# A nanobody against a DinB-like protein

Our target is a DinB-like domain-containing protein from Eubacteriales.

Target sequence: MTKEEKISLLQQFELLSHDFDYVLELSDELILYRPLEDAWSIKEQIIHCMEVDIANFHRYRKAIAQPDTPVLSFDQIWTRNLDYQLSDLKMSMELMKLVRSYMVNHLKTIIDSDWTKYAYIHDKKGKVNLEEALNQYIEHVDFHKKLIDRNIELFKSAFPK

Starting nanobody, numbered sequentially along the chain: EVQLVESGGGLVEAGGSLRLSCVASGLDFGLYEMAWFRQVPGQEREFVSHIGASRGITYYADSVKGRFTISRDNAKNAMYLQMNELKPDDTAVYYCAAREFSFDNERDPKNYSFWGQGTQVTVSS

Every structure and binding effect here is a prediction model's presumably sensible guess, and none has been measured.

## CDR1 and CDR2 along the target helix

We begin with G30R in CDR1, where the binder's Gly30 hydrogen-bonds through its backbone to the target's Lys146. This mutant underperforms the starting nanobody in silico. Arginine keeps that bond and adds a salt bridge to target Glu153, while binder Ser54 moves a hydrogen bond from target Asp142 to Lys146. An exposed ion pair may be worth less than the backbone freedom of glycine.

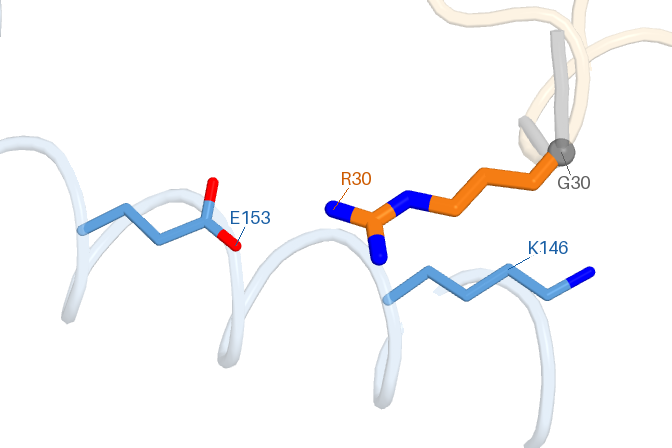
G30R near target Lys146 and Glu153, with the old residue gray, the new one orange and target residues blue. Only one of the repeated predictions is pictured each time, with dashes for its possible hydrogen bonds; a bond that most other predictions lack is treated as absent in the text.

Now consider G52Y in CDR2, where glycine only grazes the target's Glu139. Predicted binding is improved, and this mutant becomes the working design, our basis for comparison. Tyr52 lies against Glu139, and binder Phe103 gains contact with target Gln136. The ring probably fills space that glycine leaves empty.

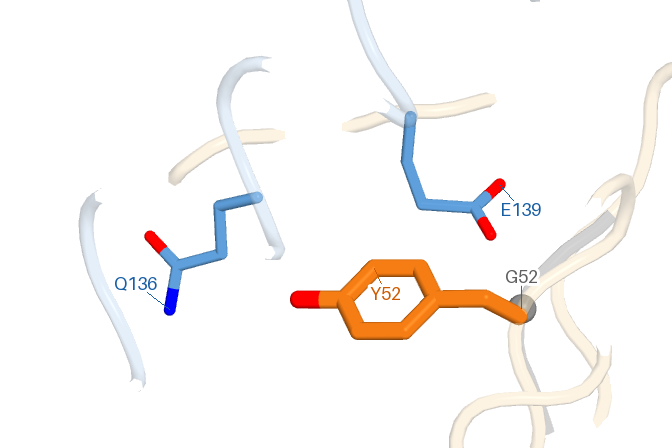
G52Y beside the target's Gln136 and Glu139.

What about R55K? The binder's Arg55 hydrogen-bonds to target Gln12, rests against Ile138 and Glu139, bonds to Glu139 through its backbone, and forms a salt bridge with Asp142, close to the like-charged Lys145. Predicted affinity is much lower. Lysine keeps the salt bridge and the packing but loses Gln12, and binder Tyr59 and Phe103 lose contacts too. Positive charge alone seems insufficient: arginine's longer, forked side chain can engage Gln12 and Asp142 together.

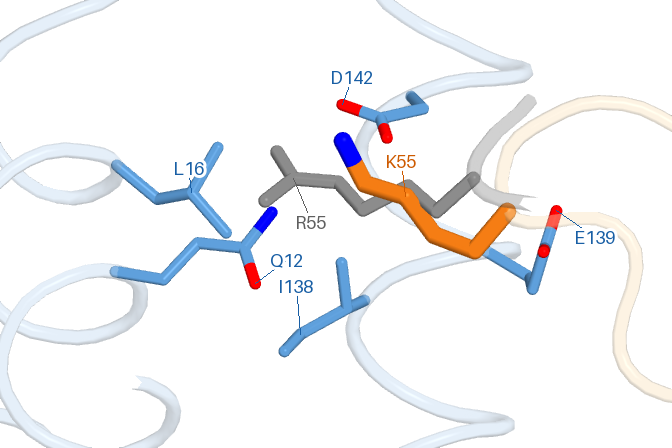
R55K among target Gln12, Leu16, Ile138, Glu139 and Asp142.

The next mutant pairs L31I with I57T. The binder's Leu31 sits against target Phe143, Lys146 and Leu147, and its Ile57 against target Asn135. Predicted binding is essentially unchanged, and neither replacement is kept. Ile31 loses only Leu147, while Thr57 still meets Asn135. Both sites appear to tolerate modest changes, unless opposing effects cancel.

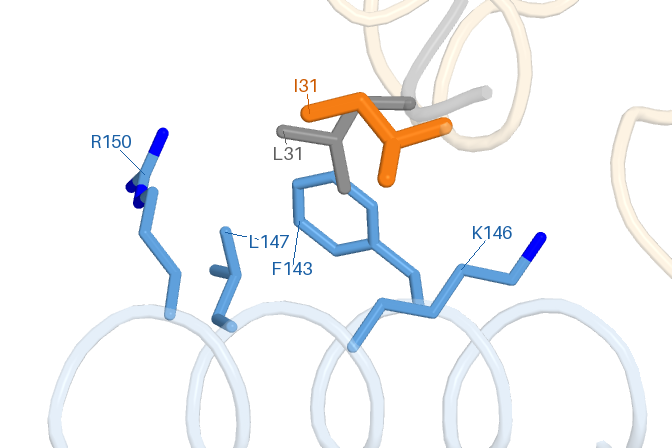
L31I with the target's Phe143, Lys146, Leu147 and Arg150.

## CDR3 and the lysine loop

In CDR3, we take D104S and E106K together. Binder Asp104 brushes the target's loop residues Lys124 and Lys125, and binder Glu106 forms a salt bridge with Lys125. The predicted effect is strongly negative. The nanobody can no longer be placed reliably, so we cannot read off new contacts. Removing two acids and adding a lysine opposite two lysines plausibly turns attraction into repulsion, though we cannot separate the replacements.

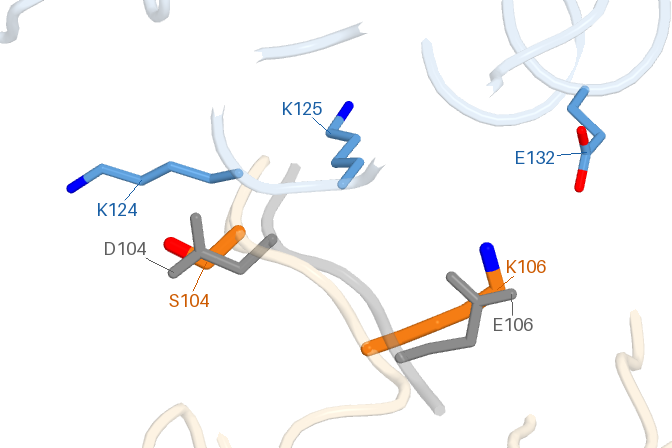
D104S and E106K near target Lys124, Lys125 and Glu132.

Between those positions, N105S replaces an asparagine that leans on target Lys125 and hydrogen-bonds to its backbone. Predicted affinity is about the same, so the working design keeps Asn105. Serine gives up the bond and only skims the two lysines, while binder Tyr52 picks up target Gln136. Perhaps the lost bond is worth little because water can satisfy the same groups.

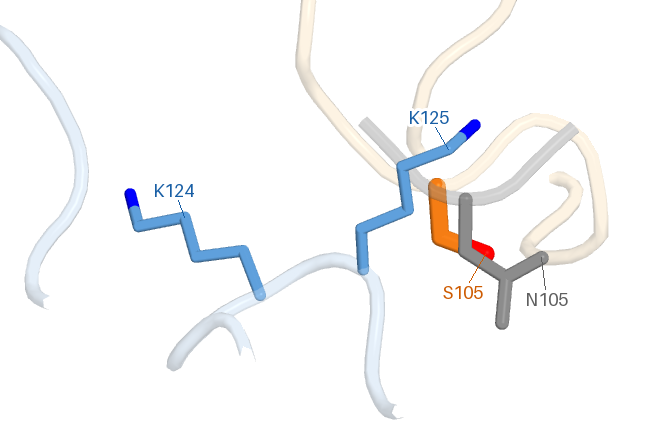
N105S beside the target's Lys124 and Lys125.

## Around the target's Glu139

We return to the binder's Arg55, with its links to target Gln12, Ile138, Glu139 and Asp142, for R55T. This mutant underperforms by a wide margin in silico. Threonine keeps the Glu139 contacts and adds a hydrogen bond there, but loses the other three partners. Both lysine and threonine relieve the close approach to target Lys145 and both lose Gln12, suggesting that arginine's reach outweighs any repulsion.

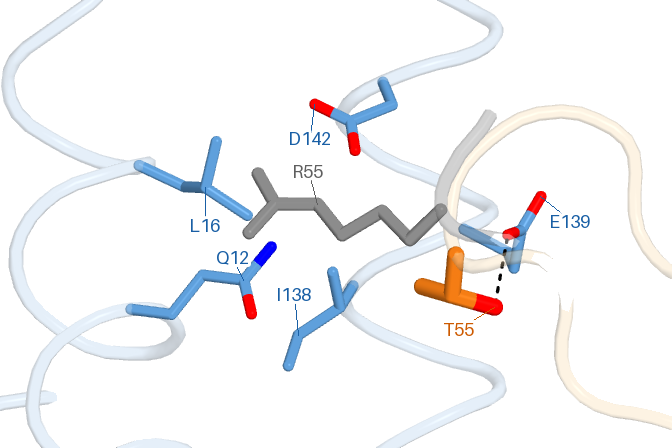
R55T with target Gln12, Leu16, Ile138, Glu139 and Asp142.

Next, L31I comes with Y52R, changing the leucine on the target's Phe143 patch and the tyrosine against its Glu139. Predicted binding is sharply reduced, and no dependable arrangement of the complex emerges. Since L31I is tolerated alongside I57T, suspicion falls on Arg52, although it is not tested alone. A nearby glutamate is no guarantee that an arginine will fit.

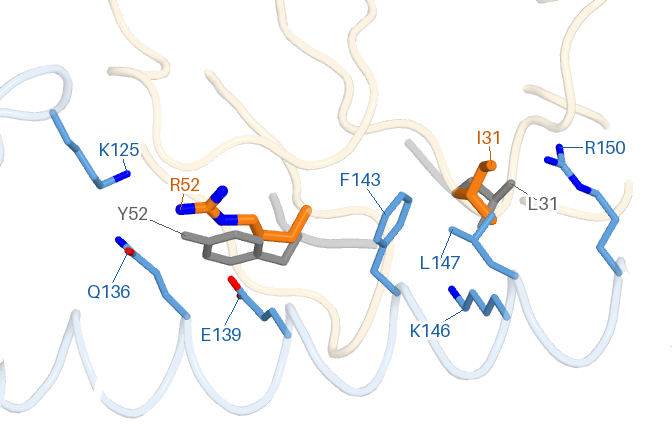
L31I and Y52R, with target residues including Gln136, Glu139, Phe143 and Lys146.

F101Y adds a single hydroxyl to a CDR3 ring nestled among target Gln136, Glu139, His140 and Phe143. The result is far lower predicted affinity. Tyr101 trades its packing against Gln136 for a hydrogen bond to that residue's backbone. Binder Phe103 and Asn105 also lose packing, although binder Tyr52 and Asp104 gain contacts. The likely lesson is that a snug site charges more for housing a polar group than the new bond repays.

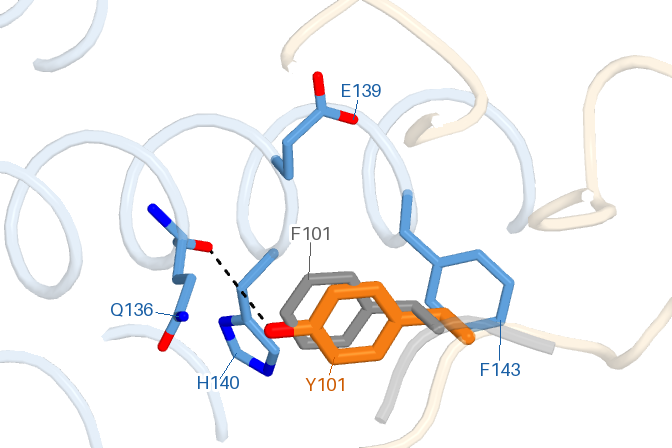
F101Y among the target's Gln136, Glu139, His140 and Phe143.

## The flanks of CDR1 and CDR2

With D28Y, we change a CDR1 aspartate that has no lasting contact with the target. The predicted effect is roughly neutral, and the replacement is left behind. Tyrosine finds no steady partner either, though binder Ser54 switches its hydrogen bond from target Asp142 to Lys146. This position probably lies too far out to matter much.

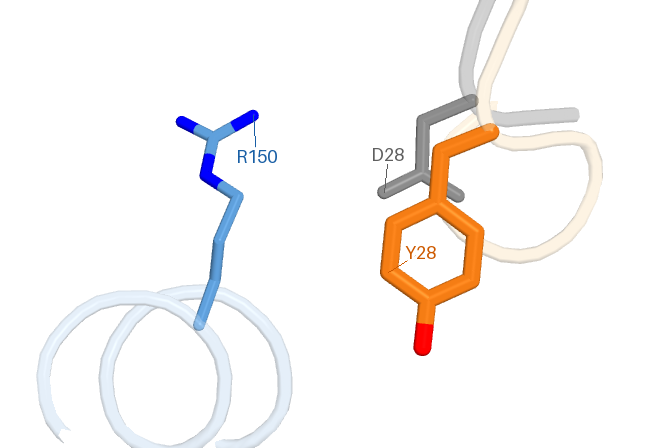
D28Y and the target's Arg150.

S54N and Y59I arrive together. Binder Ser54 bonds through its backbone to target Glu139 and both touches and hydrogen-bonds to Asp142, while binder Tyr59 rests on target Glu132. Predicted binding is reduced. The Asn54 side chain bonds to Glu139 and Lys146 in place of Asp142, and Ile59 has no stable contact. Either the altered polar network or the missing ring could be responsible.

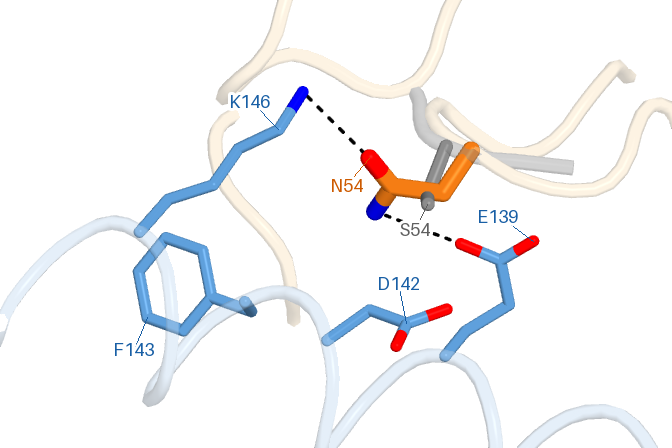
S54N near target Glu139, Asp142, Phe143 and Lys146.

## CDR3 between helix and loop

Now take E100I with D104L. In the working design, Glu100 has no consistent partner, and Asp104 only skirts target Lys124 and Lys125. This mutant outperforms the working design in silico, and both replacements go forward. Ile100 meets target Phe143 and Leu104 lies along Lys124, though binder Phe103 lets go of target Gln136. Remember that much of a lysine is hydrocarbon, so it can offer a nonpolar surface, as phenylalanine does. Added hydrophobic contact may explain the gain, but we cannot credit either replacement alone.

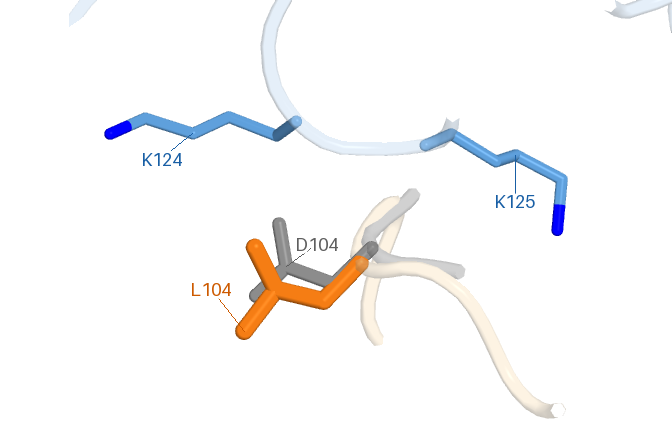
D104L alongside the target's Lys124 and Lys125.

## The small residues of CDR2

G56K puts a long, positive side chain where glycine makes glancing contact with target Glu139. Predicted affinity is markedly lower. Lys56 scarcely reaches target Gln12 and Glu139 and forms no salt bridge. Binder Ser54 leaves target Asp142 for a further bond to Glu139, and binder Tyr59 gains one to target Gln136. Glycine may allow a turn that lysine distorts.

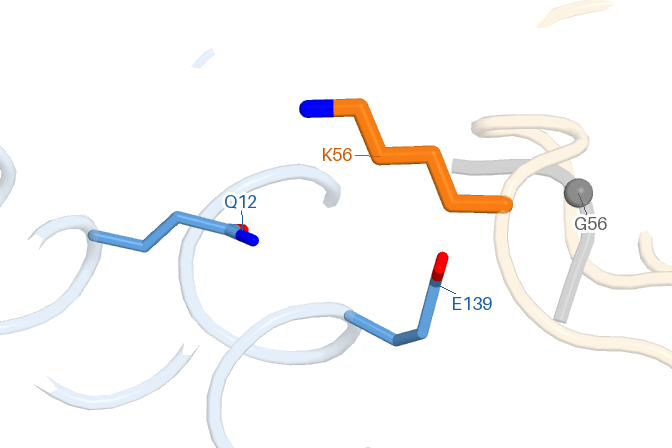
G56K with target Gln12 and Glu139.

Two residues along, T58A trims a threonine that makes no regular contact with the target. The predicted effect is positive, and Ala58 joins the working design. Alanine has no steady partner either. Elsewhere, binder Phe103 regains target Gln136, and binder Ser54 shifts its hydrogen bond from target Asp142 to Lys146. That shift also accompanies G30R and D28Y, so the contacts do not really explain this gain.

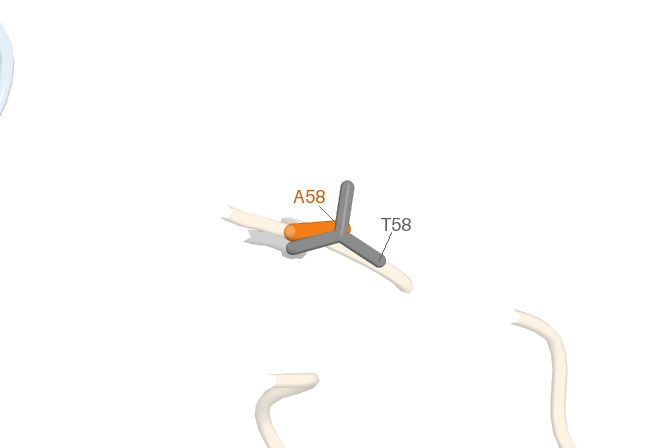
T58A, with no target residue near enough to be drawn.

A53G removes a methyl group from a residue in light contact with target Glu139 and Lys146. In silico, the mutant underperforms badly. Gly53 grazes target Glu139 and Phe143, and the nanobody shifts on the target. Binder Gly30, Phe101 and Asn105 lose contacts with target Lys146, Gln136 and Lys125, respectively. Alanine probably steadies the loop in a way that its sparse contacts do not reveal.

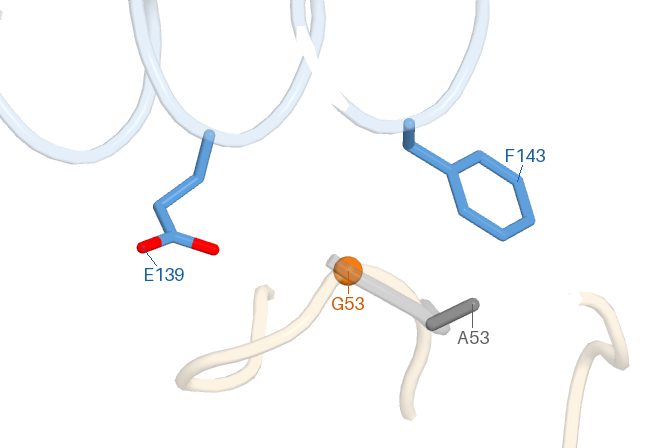
A53G near target Glu139 and Phe143, with the old binder overlaid on the new pose.

## The Phe143 patch and Lys125

Here L31W is combined with E106G. Binder Leu31 covers target Phe143, Lys146 and Leu147, and binder Glu106 pairs with target Lys125. Predicted binding is greatly reduced. Tryptophan keeps leucine's partners and adds target Arg150, but the salt bridge disappears, and binder Phe101 and Phe103 both part from target Gln136. Both mutants lacking Glu106 fare poorly, which hints that its charge matters, though each has a second replacement and the bulky tryptophan could also be at fault.

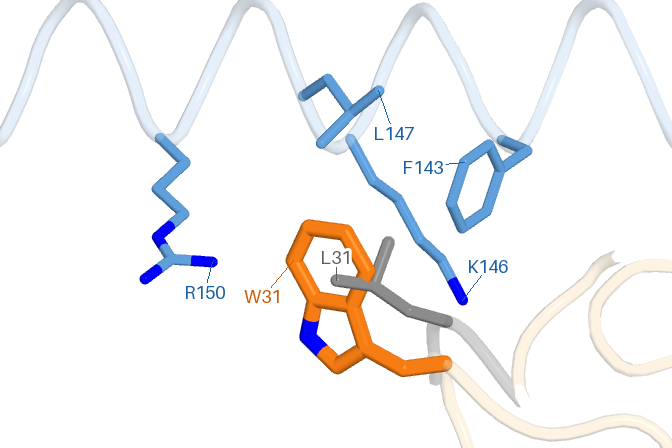
L31W against the target's Phe143, Lys146, Leu147 and Arg150.

## The interface as a whole

The best design carries G52Y, T58A, E100I and D104L. Its predicted affinity is far higher than that of the starting nanobody, and its interface is modelled with confidence.

Final sequence: EVQLVESGGGLVEAGGSLRLSCVASGLDFGLYEMAWFRQVPGQEREFVSHIYASRGIAYYADSVKGRFTISRDNAKNAMYLQMNELKPDDTAVYYCAARIFSFLNERDPKNYSFWGQGTQVTVSS

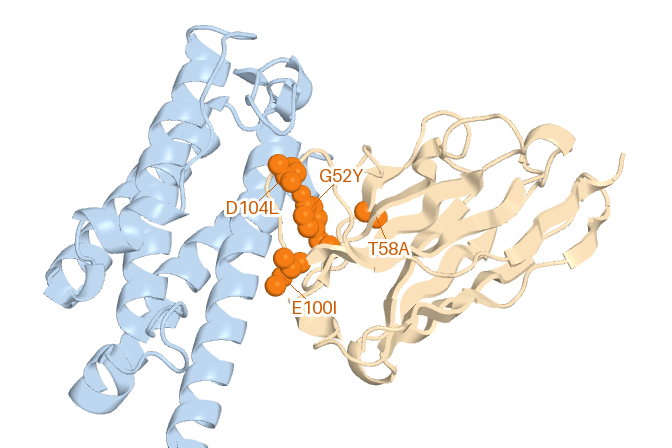
The final complex, with the target pale blue, the binder pale orange and side chains that differ from the start as orange spheres.

So what does this target want? Along its helix from Asn135 to Leu147, the predictions favor nonpolar and aromatic cover from the binder: Phe101 at the center, Phe103 and Tyr52 nearby, and aliphatic side chains at 31 and 100 against target Phe143. They also favor arginine at binder position 55, linking target Gln12 and Asp142.

At the target's lysine loop, the preferred binder has Leu104, which arrives together with Ile100, against Lys124, and an acid at 106 facing Lys125. In CDR2, the predictions favor small residues: Ala53, Gly56 and Ala58. Binder positions 28 and 105, and probably 57, look more forgiving.

The predictions argue against adding a hydroxyl to the binder's Phe101, shortening its Arg55 or Ala53, putting long basic side chains in place of its Gly30 or Gly56, and probably against presenting positive charge to the target's lysines. An extra hydrogen bond or salt bridge is not enough reason to expect tighter binding if the surrounding fit is disturbed.